# Changing a nanobody at its interface with a Polynucleobacter HTH protein

An isoleucine in a loop of the target sat cupped by the nanobody's framework and CDRs, with lysines and an arginine elsewhere in the site. The target was an HTH domain-containing protein from an unclassified Polynucleobacter, or possibly one domain of it. All structures and binding effects here came from computation, not measurement.

Target sequence: MATIIDAALTVLKTANKPLSADEIYVEICKSQLFEFKSQDPKAILKAQLRKNCLGFTGKSAAETPRLKQLIDKTFQIL

Starting nanobody (VHH): QVQLVESGGGLVQAGGSLRLSCAASGFTSSINIMGWYRQAPGKEREFVAAIYVRVPYSYYADSVKGRFTISRDNAKNTVYLQMNSLKPEDTAVYYCAVLLVPDDDDAEDYIYWGQGTQVTVSS

Co-folded model of the target and the binder:
């Protein structure tokens, strides 16, 4: 089963440019890449993106980050 | 109190160099990226360069690659922009920017802006 991060990577790979969390969310939904069951799916996505970014520190930080965040808050594949 | 103070702007002839500094204070945690934007009169603010605080990674706008170098001094919480081979097109107010990425899942990312420093490149 695809994860939220797998869906986000698919969106970013197809776009081939940095996208905001809101843009990634819209594309995941349009392409039906992940079924969100949360009452606040954008918050879930933002948290997962953040934890998978280069340079993020925290208890839940991904051991091997797959993303980077740019200073304008957009996200890109490493 | 969070504060970003830019310095190093001024008037320089084309082909010359300037070094900008931005000292950050009052930040308690979670600075992820520091960088520079610029805005010329009548134009939109545009990205110039950024550097990550915790990893050795920096990136640049295409228009400044090879001429500008961003660096940082973590002990002083300061970022620098070395600007070489300056062109009249580089004339702008240069703004320091900081992206905060909180550890807390509920907190939003936030960009802090400095007041800006004028750079003028005469032909």
């Amino acid at each position: 089963m695809a994860t939220i991060i797998d869906a986000a990577l698919t969106v970013l790979k197809t776009a081939n440019k940095p996208l905001s969390a809101d843009e990634i969310y819209v594309e995941i939904c349009k392409s039906q890449l992940f079924e969100f069951k949360s009452q606040d799916p954008k918050a879930i996505l933002k948290a997962q993106l953040r934890k998978n970014c280069l340079g993020f520190t925290g208890k839940s930080a991904a051991e091997t980050p797959r993303l980077k965040q740019l200073i304008d808050k957009t996200f890109q594949i490493l | 109190q969070v504060q970003l103070v830019e310095s190093g702007g001024g008037l320089v002839q084309a082909g010359g160099s300037l070094r900008l500094s931005c000292a950050a204070s009052g930040f308690t945690s979670s600075i992820n990226i520091m960088g520079w934007y610029r805005q010329a009169p009548g134009k939109e603010r545009e990205f110039v360069a950024a550097i990550y605080v915790r990893v050795p990674y920096s990136y640049y706008a295409d228009s400044v690659k090879g001429r500008f170098t961003i660096s940082r001094d973590n002990a002083k919480n300061t970022v620098y922009l070395q600007m070489n081979s300056l062109k009249p097109e580089d004339t702008a107010v240069y703004y320091c920017a900081v992206l905060l990425v909180p550890d807390d899942d509920d907190a939003e990312d936030y960009i802090y802006w400095g007041q800006g420093t004028q750079v003028t490149v005469s032909s």

Numbering runs sequentially along each chain. Binder I33, Y37, F47, A50 and L99 surrounded that isoleucine, target I71. CDR2 lay against target L54, T57 and K68, while acidic CDR3 residues paired with K46, R50 and K51 on a target helix.

## G35D and D109S

Together, G35D and D109S were predicted to weaken binding greatly. In CDR3, D109 had formed a salt bridge with target R50 and hydrogen bonds with Q69 and K73, while G35 in CDR1 grazed target I71. The variant could not be placed reliably, so its contacts were unknown, and the starting sequence remained the working design.

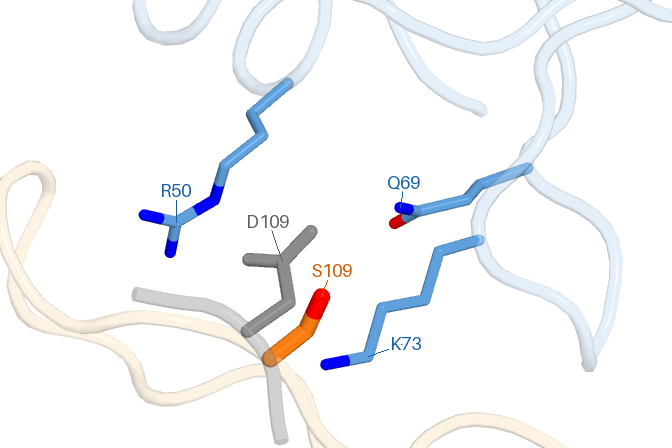
D109S near target R50, Q69 and K73, with the old side chain gray, the new one orange and target residues blue. Throughout, dashed lines are the polar contacts of just the one model drawn; the text follows the consensus of the predictions, so the two can differ.

## V55I and A97G

V55I with A97G weakened predicted binding and was dropped. The larger I55 in CDR2 kept target L54 and reached G55, and CDR3 position 97 only brushed target I71 either way. Binder D105 lost its salt bridge to target K51, which may have outweighed the added packing.

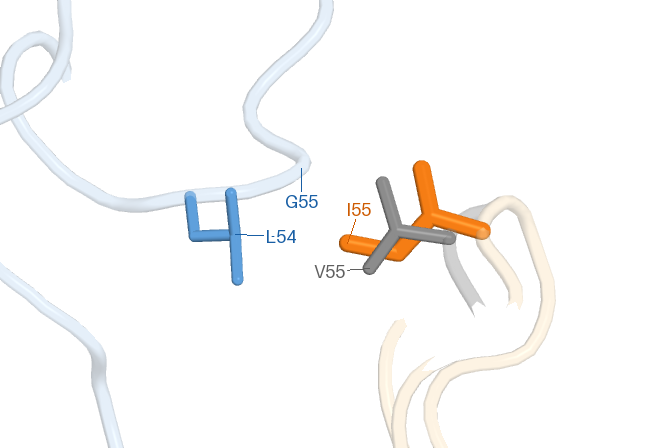
V55I beside target L54 and G55.

## I33Q and A107G

The variant carrying I33Q and A107G was predicted to strengthen binding and became the working design. In CDR1, I33 had rested against target L70 and I71. Glutamine still touched I71 and added hydrogen bonds to the target backbone at Q69 and I71. G107 preserved CDR3's backbone hydrogen bond to target R50, though binder V101 left target F56. An amide satisfying exposed backbone plausibly helped, but neither change was tested alone.

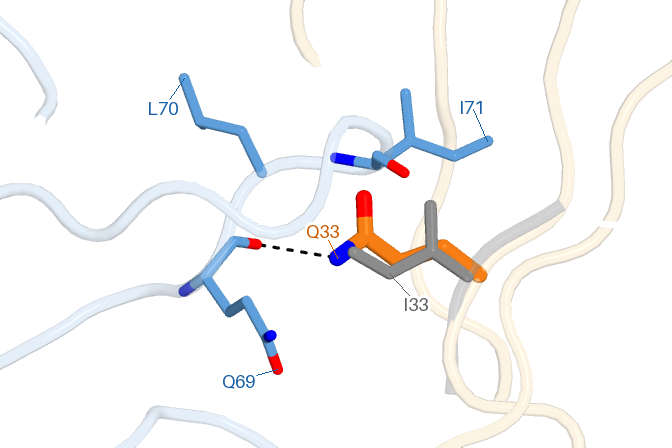
I33Q with target Q69, L70 and I71.

## P102Y and D109Y

Introducing P102Y and D109Y into CDR3 weakened modelled binding, so neither was kept. Y109 lay against target R50, Q69 and K73 but lacked aspartate's salt bridge and its hydrogen bond to Q69. Y102 made no lasting contact where proline had skimmed target R50 and F56. Binder V101 and D104 also let go of R50, suggesting that the rings disturbed the loop.

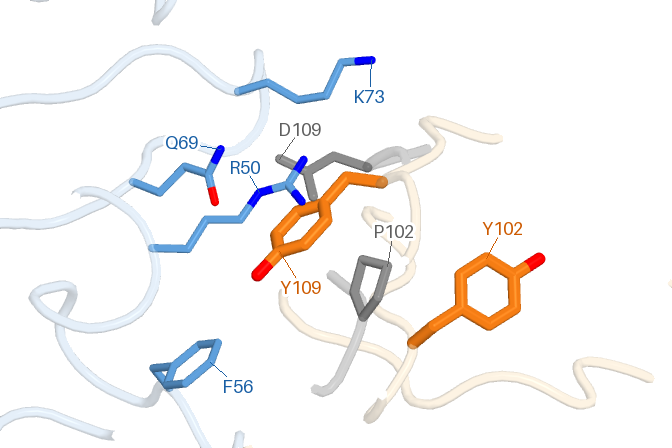
D109Y and P102Y among target R50, F56, Q69 and K73.

## V55R and I111W

Predicted binding weakened sharply with V55R and I111W, and both were discarded. V55 had touched target L54, and I111 in CDR3 had touched target K73. No dependable arrangement emerged for the variant, leaving crowding by the larger side chains as a guess.

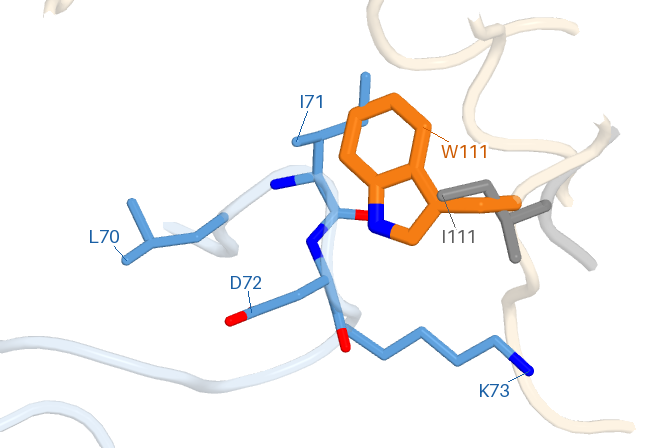
I111W laid onto the earlier design's pose, near target L70, I71, D72 and K73.

## S30G, R54T and Y110K

S30G, R54T and Y110K strengthened computed binding and all entered the working design. In CDR2, threonine traded arginine's hydrogen bond to target T57 for one to the backbone of target G55, while still touching T57. Binder V101 regained target F56, and binder D103 formed a backbone-to-backbone hydrogen bond with target K59. Position 30 in CDR1 stayed off the interface and position 110 in CDR3 remained marginal, so a closer fit to this target loop seemed the likeliest explanation.

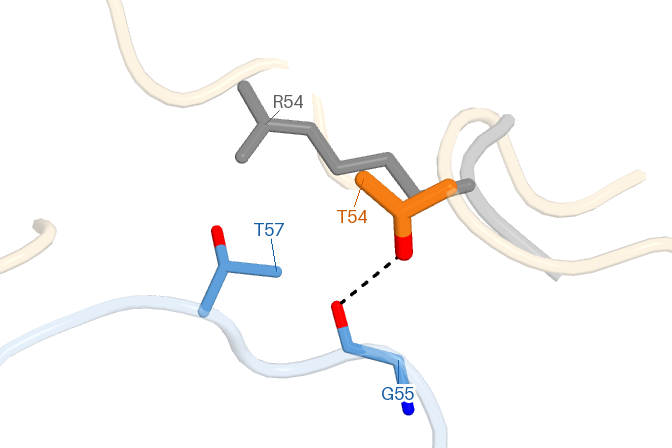
R54T next to target G55 and T57.

## V101I and I111L

The pair V101I and I111L was predicted to weaken binding and was set aside. I101 lost valine's contacts with target R50 and F56, while position 111 shifted from target D72 and K73 to I71. Binder L99 also lost target Q69. Both changes preserved hydrophobicity, which suggested that shape mattered here.

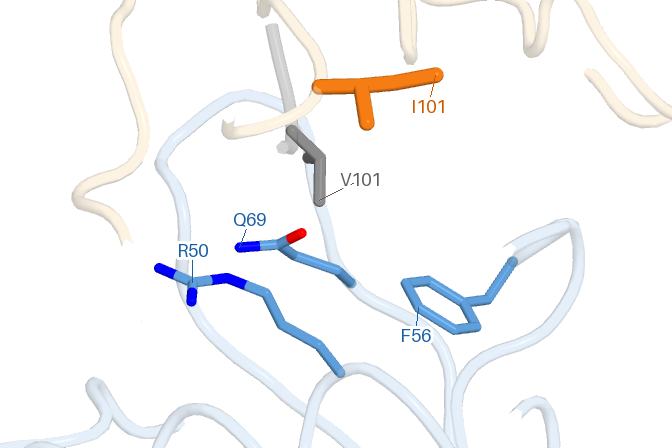
V101I with target R50, F56 and Q69.

## D109W and I111E

With D109W and I111E, modelled binding weakened greatly, and the working design stood. Tryptophan merely leaned on target Q69, giving up aspartate's polar bonds. E111 gained a salt bridge to target K73 and framework Y37 reached target D72, but these apparently could not offset the losses, which included CDR2 packing against target G55 and T57.

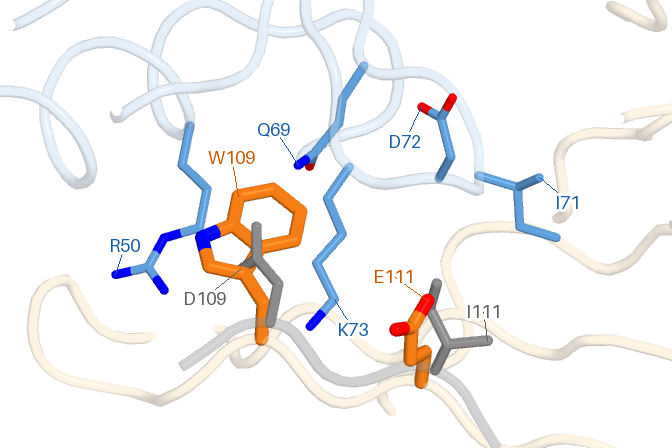
D109W and I111E amid target R50, Q69, I71, D72 and K73.

## V55P and L99I

Combining V55P and L99I was predicted to weaken binding severely, and neither was retained. V55 had covered target L54 and G55, and L99 in CDR3 had nestled against target Q69, I71 and K73. Proline's constrained backbone or isoleucine's earlier branching might have spoiled those fits, but the variant's placement was too uncertain to tell.

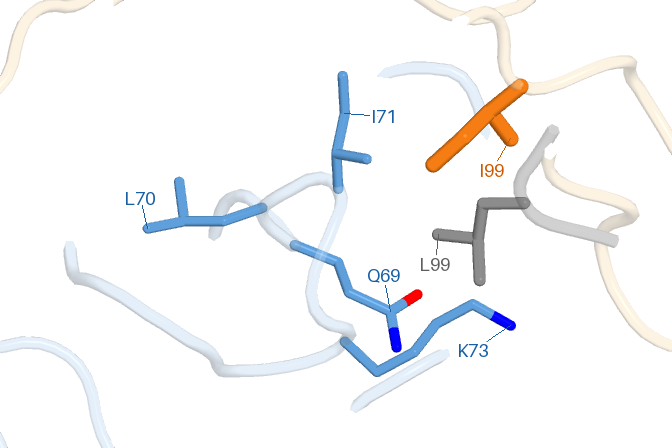
L99I near target Q69, L70, I71 and K73.

## V55M, D105N and I111F

V55M, D105N and I111F greatly weakened predicted binding and were rejected. Neutral N105 could not keep the salt bridge to target K51. M55 held target L54 but lost G55, and F111 moved from target D72 and K73 to I71, as leucine had. Binder T54, L99 and V101 also shed contacts, so the cost may have been spread across the interface.

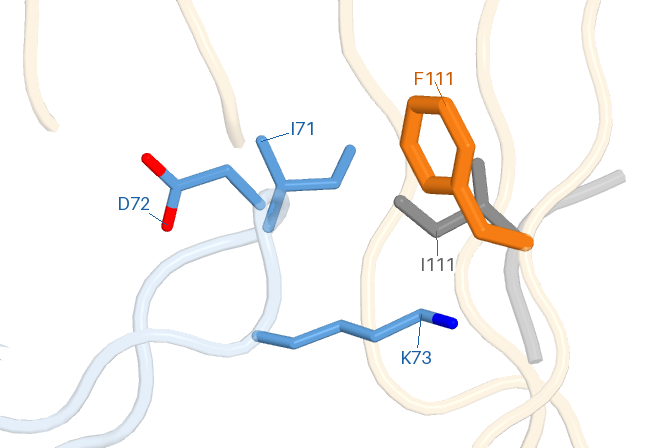
I111F beside target I71, D72 and K73.

## Y52T and T54L

The CDR2 changes Y52T and T54L were predicted to weaken binding by a wide margin and went no further. Y52 had touched target L54 and hydrogen-bonded to the backbone of Q69. The variant had no trustworthy bound structure, although threonine lacks tyrosine's reach, and leucine lacks the hydroxyl that probably linked T54 to target G55.

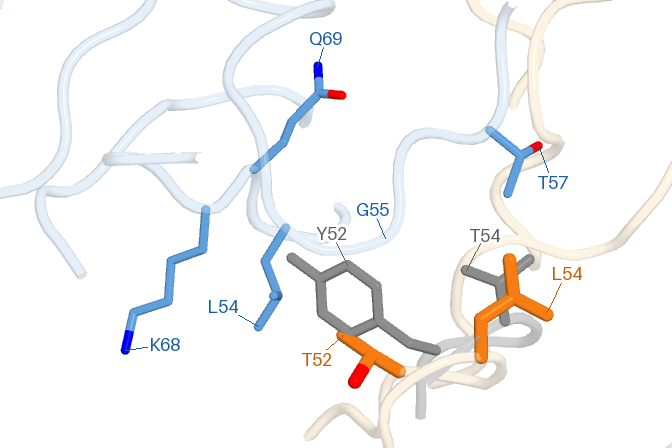
T54L and Y52T with target L54, G55, T57, K68 and Q69.

## A97I and D109H

Computed binding weakened steeply under A97I and D109H, leaving the working design unchanged. I97 gained packing against target I71, and H109 kept the hydrogen bonds to target Q69 and K73 but formed no salt bridge. Binder T54 lost its hold on target G55 and T57. The missing charge, the loosened CDR2 or both could have been responsible.

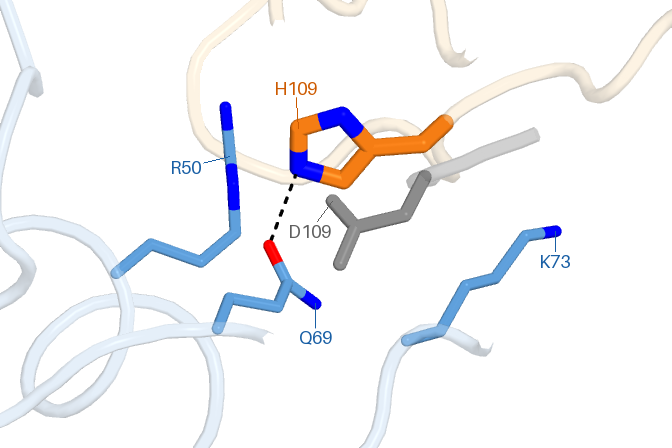
D109H near target R50, Q69 and K73.

## L100W and E108S

L100W and E108S, both in CDR3, were predicted to strengthen binding and were carried forward. Position 100 had no stable target contact before or after, and S108 gave up the salt bridge to target K46. Binder D109 switched its salt bridge from target R50 to K73, and binder G107 lost its hydrogen bond to R50. These contacts did not readily explain the gain.

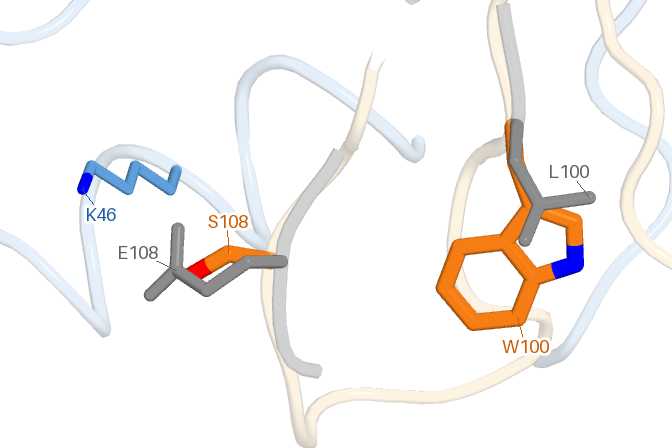
E108S and L100W with target K46.

## Y52W, T54I and V55N

Making Y52W, T54I and V55N weakened predicted binding greatly, and none was adopted. W52 touched target K68 in place of L54 and Q69, while I54 and N55 both lost target G55. Binder Y57 also lost its packing. The pattern suggested that CDR2's hydrogen bonds to the target backbone were worth more than added bulk.

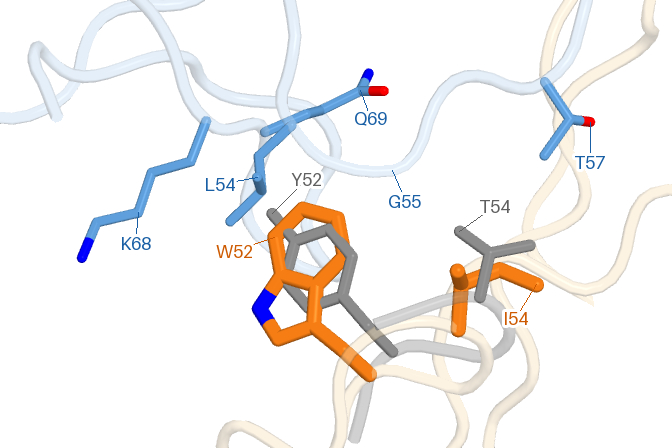
Y52W and T54I among target L54, G55, T57, K68 and Q69.

## T54K, Y57I and V101L

A variant with T54K, Y57I and V101L was predicted to weaken binding and was not kept. K54 touched target G55 without threonine's hydrogen bond, I57 in CDR2 lost target K68, and L101 kept target R50 but lost F56. Binder D103 also parted from target K59. Any of these losses could have contributed.

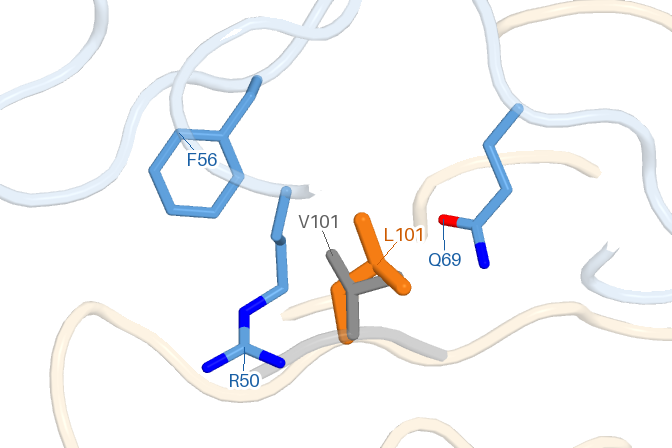
V101L beside target R50, F56 and Q69.

## V101H, D103E and I111V

V101H, D103E and I111V sharply weakened modelled binding and were discarded. H101 gained a hydrogen bond to target Q69 but lost F56, E103 lost the backbone link to target K59, and the shorter V111 no longer reached target D72. The salt bridge from binder D109 to target K73 also disappeared, consistent with a poorer CDR3 fit.

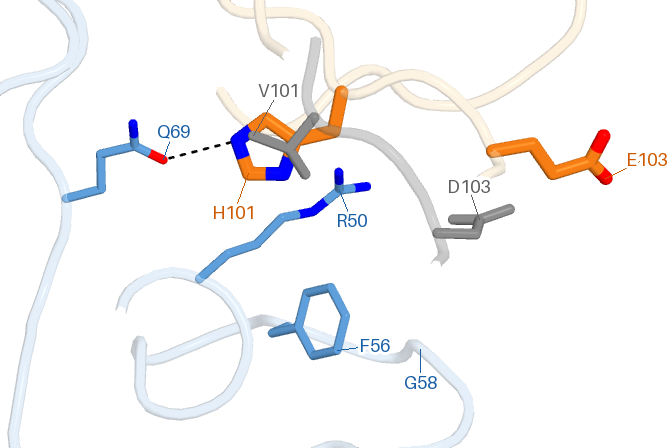
V101H and D103E with target R50, F56, G58 and Q69.

## The resulting design

The best design carried S30G, I33Q, R54T, L100W, A107G, E108S and Y110K. It was predicted to bind far more strongly than the start, with a confidently modelled interface.

Final sequence: QVQLVESGGGLVQAGGSLRLSCAASGFTSGINQMGWYRQAPGKEREFVAAIYVTVPYSYYADSVKGRFTISRDNAKNTVYLQMNSLKPEDTAVYYCAVLWVPDDDDGSDKIYWGQGTQVTVSS

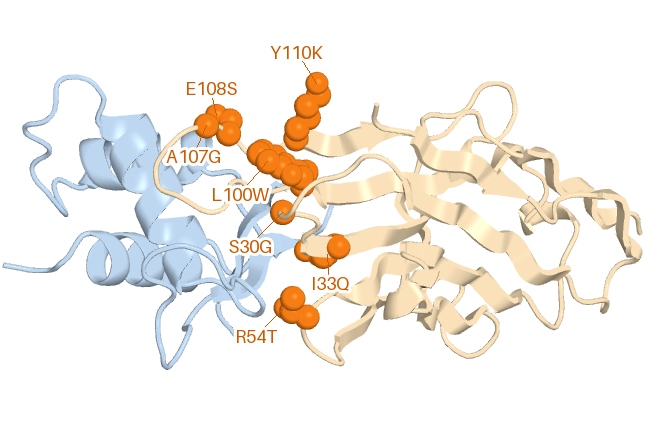
The final complex, with the target pale blue, the binder pale orange and side chains that differ from the start as orange spheres.

## What the predictions favored

The predictions favored a hydrophobic cup around target I71, built from binder Y37, F47, A50 and L99, together with hydrogen bonds to the target backbone from binder Q33, Y52, T54 and Y59. Compact V55 and aromatic Y57 covered target L54. In CDR3, the favored arrangement put V101 against target R50 and F56, I111 against target D72 and K73, and the backbone of D103 against target K59. Aspartates at binder positions 105 and 109 met basic target side chains, whereas the salt bridge to target K46 was dispensable alongside L100W.

Every variant that replaced binder Y52, V55, V101, D109 or I111 weakened predicted binding, even when the new residue was similar. Because changes always came in groups, no position's role was isolated. Taken together, the predictions favored keeping those shapes and the charge at 109, and avoiding extra bulk where a short polar side chain already bonded to the target.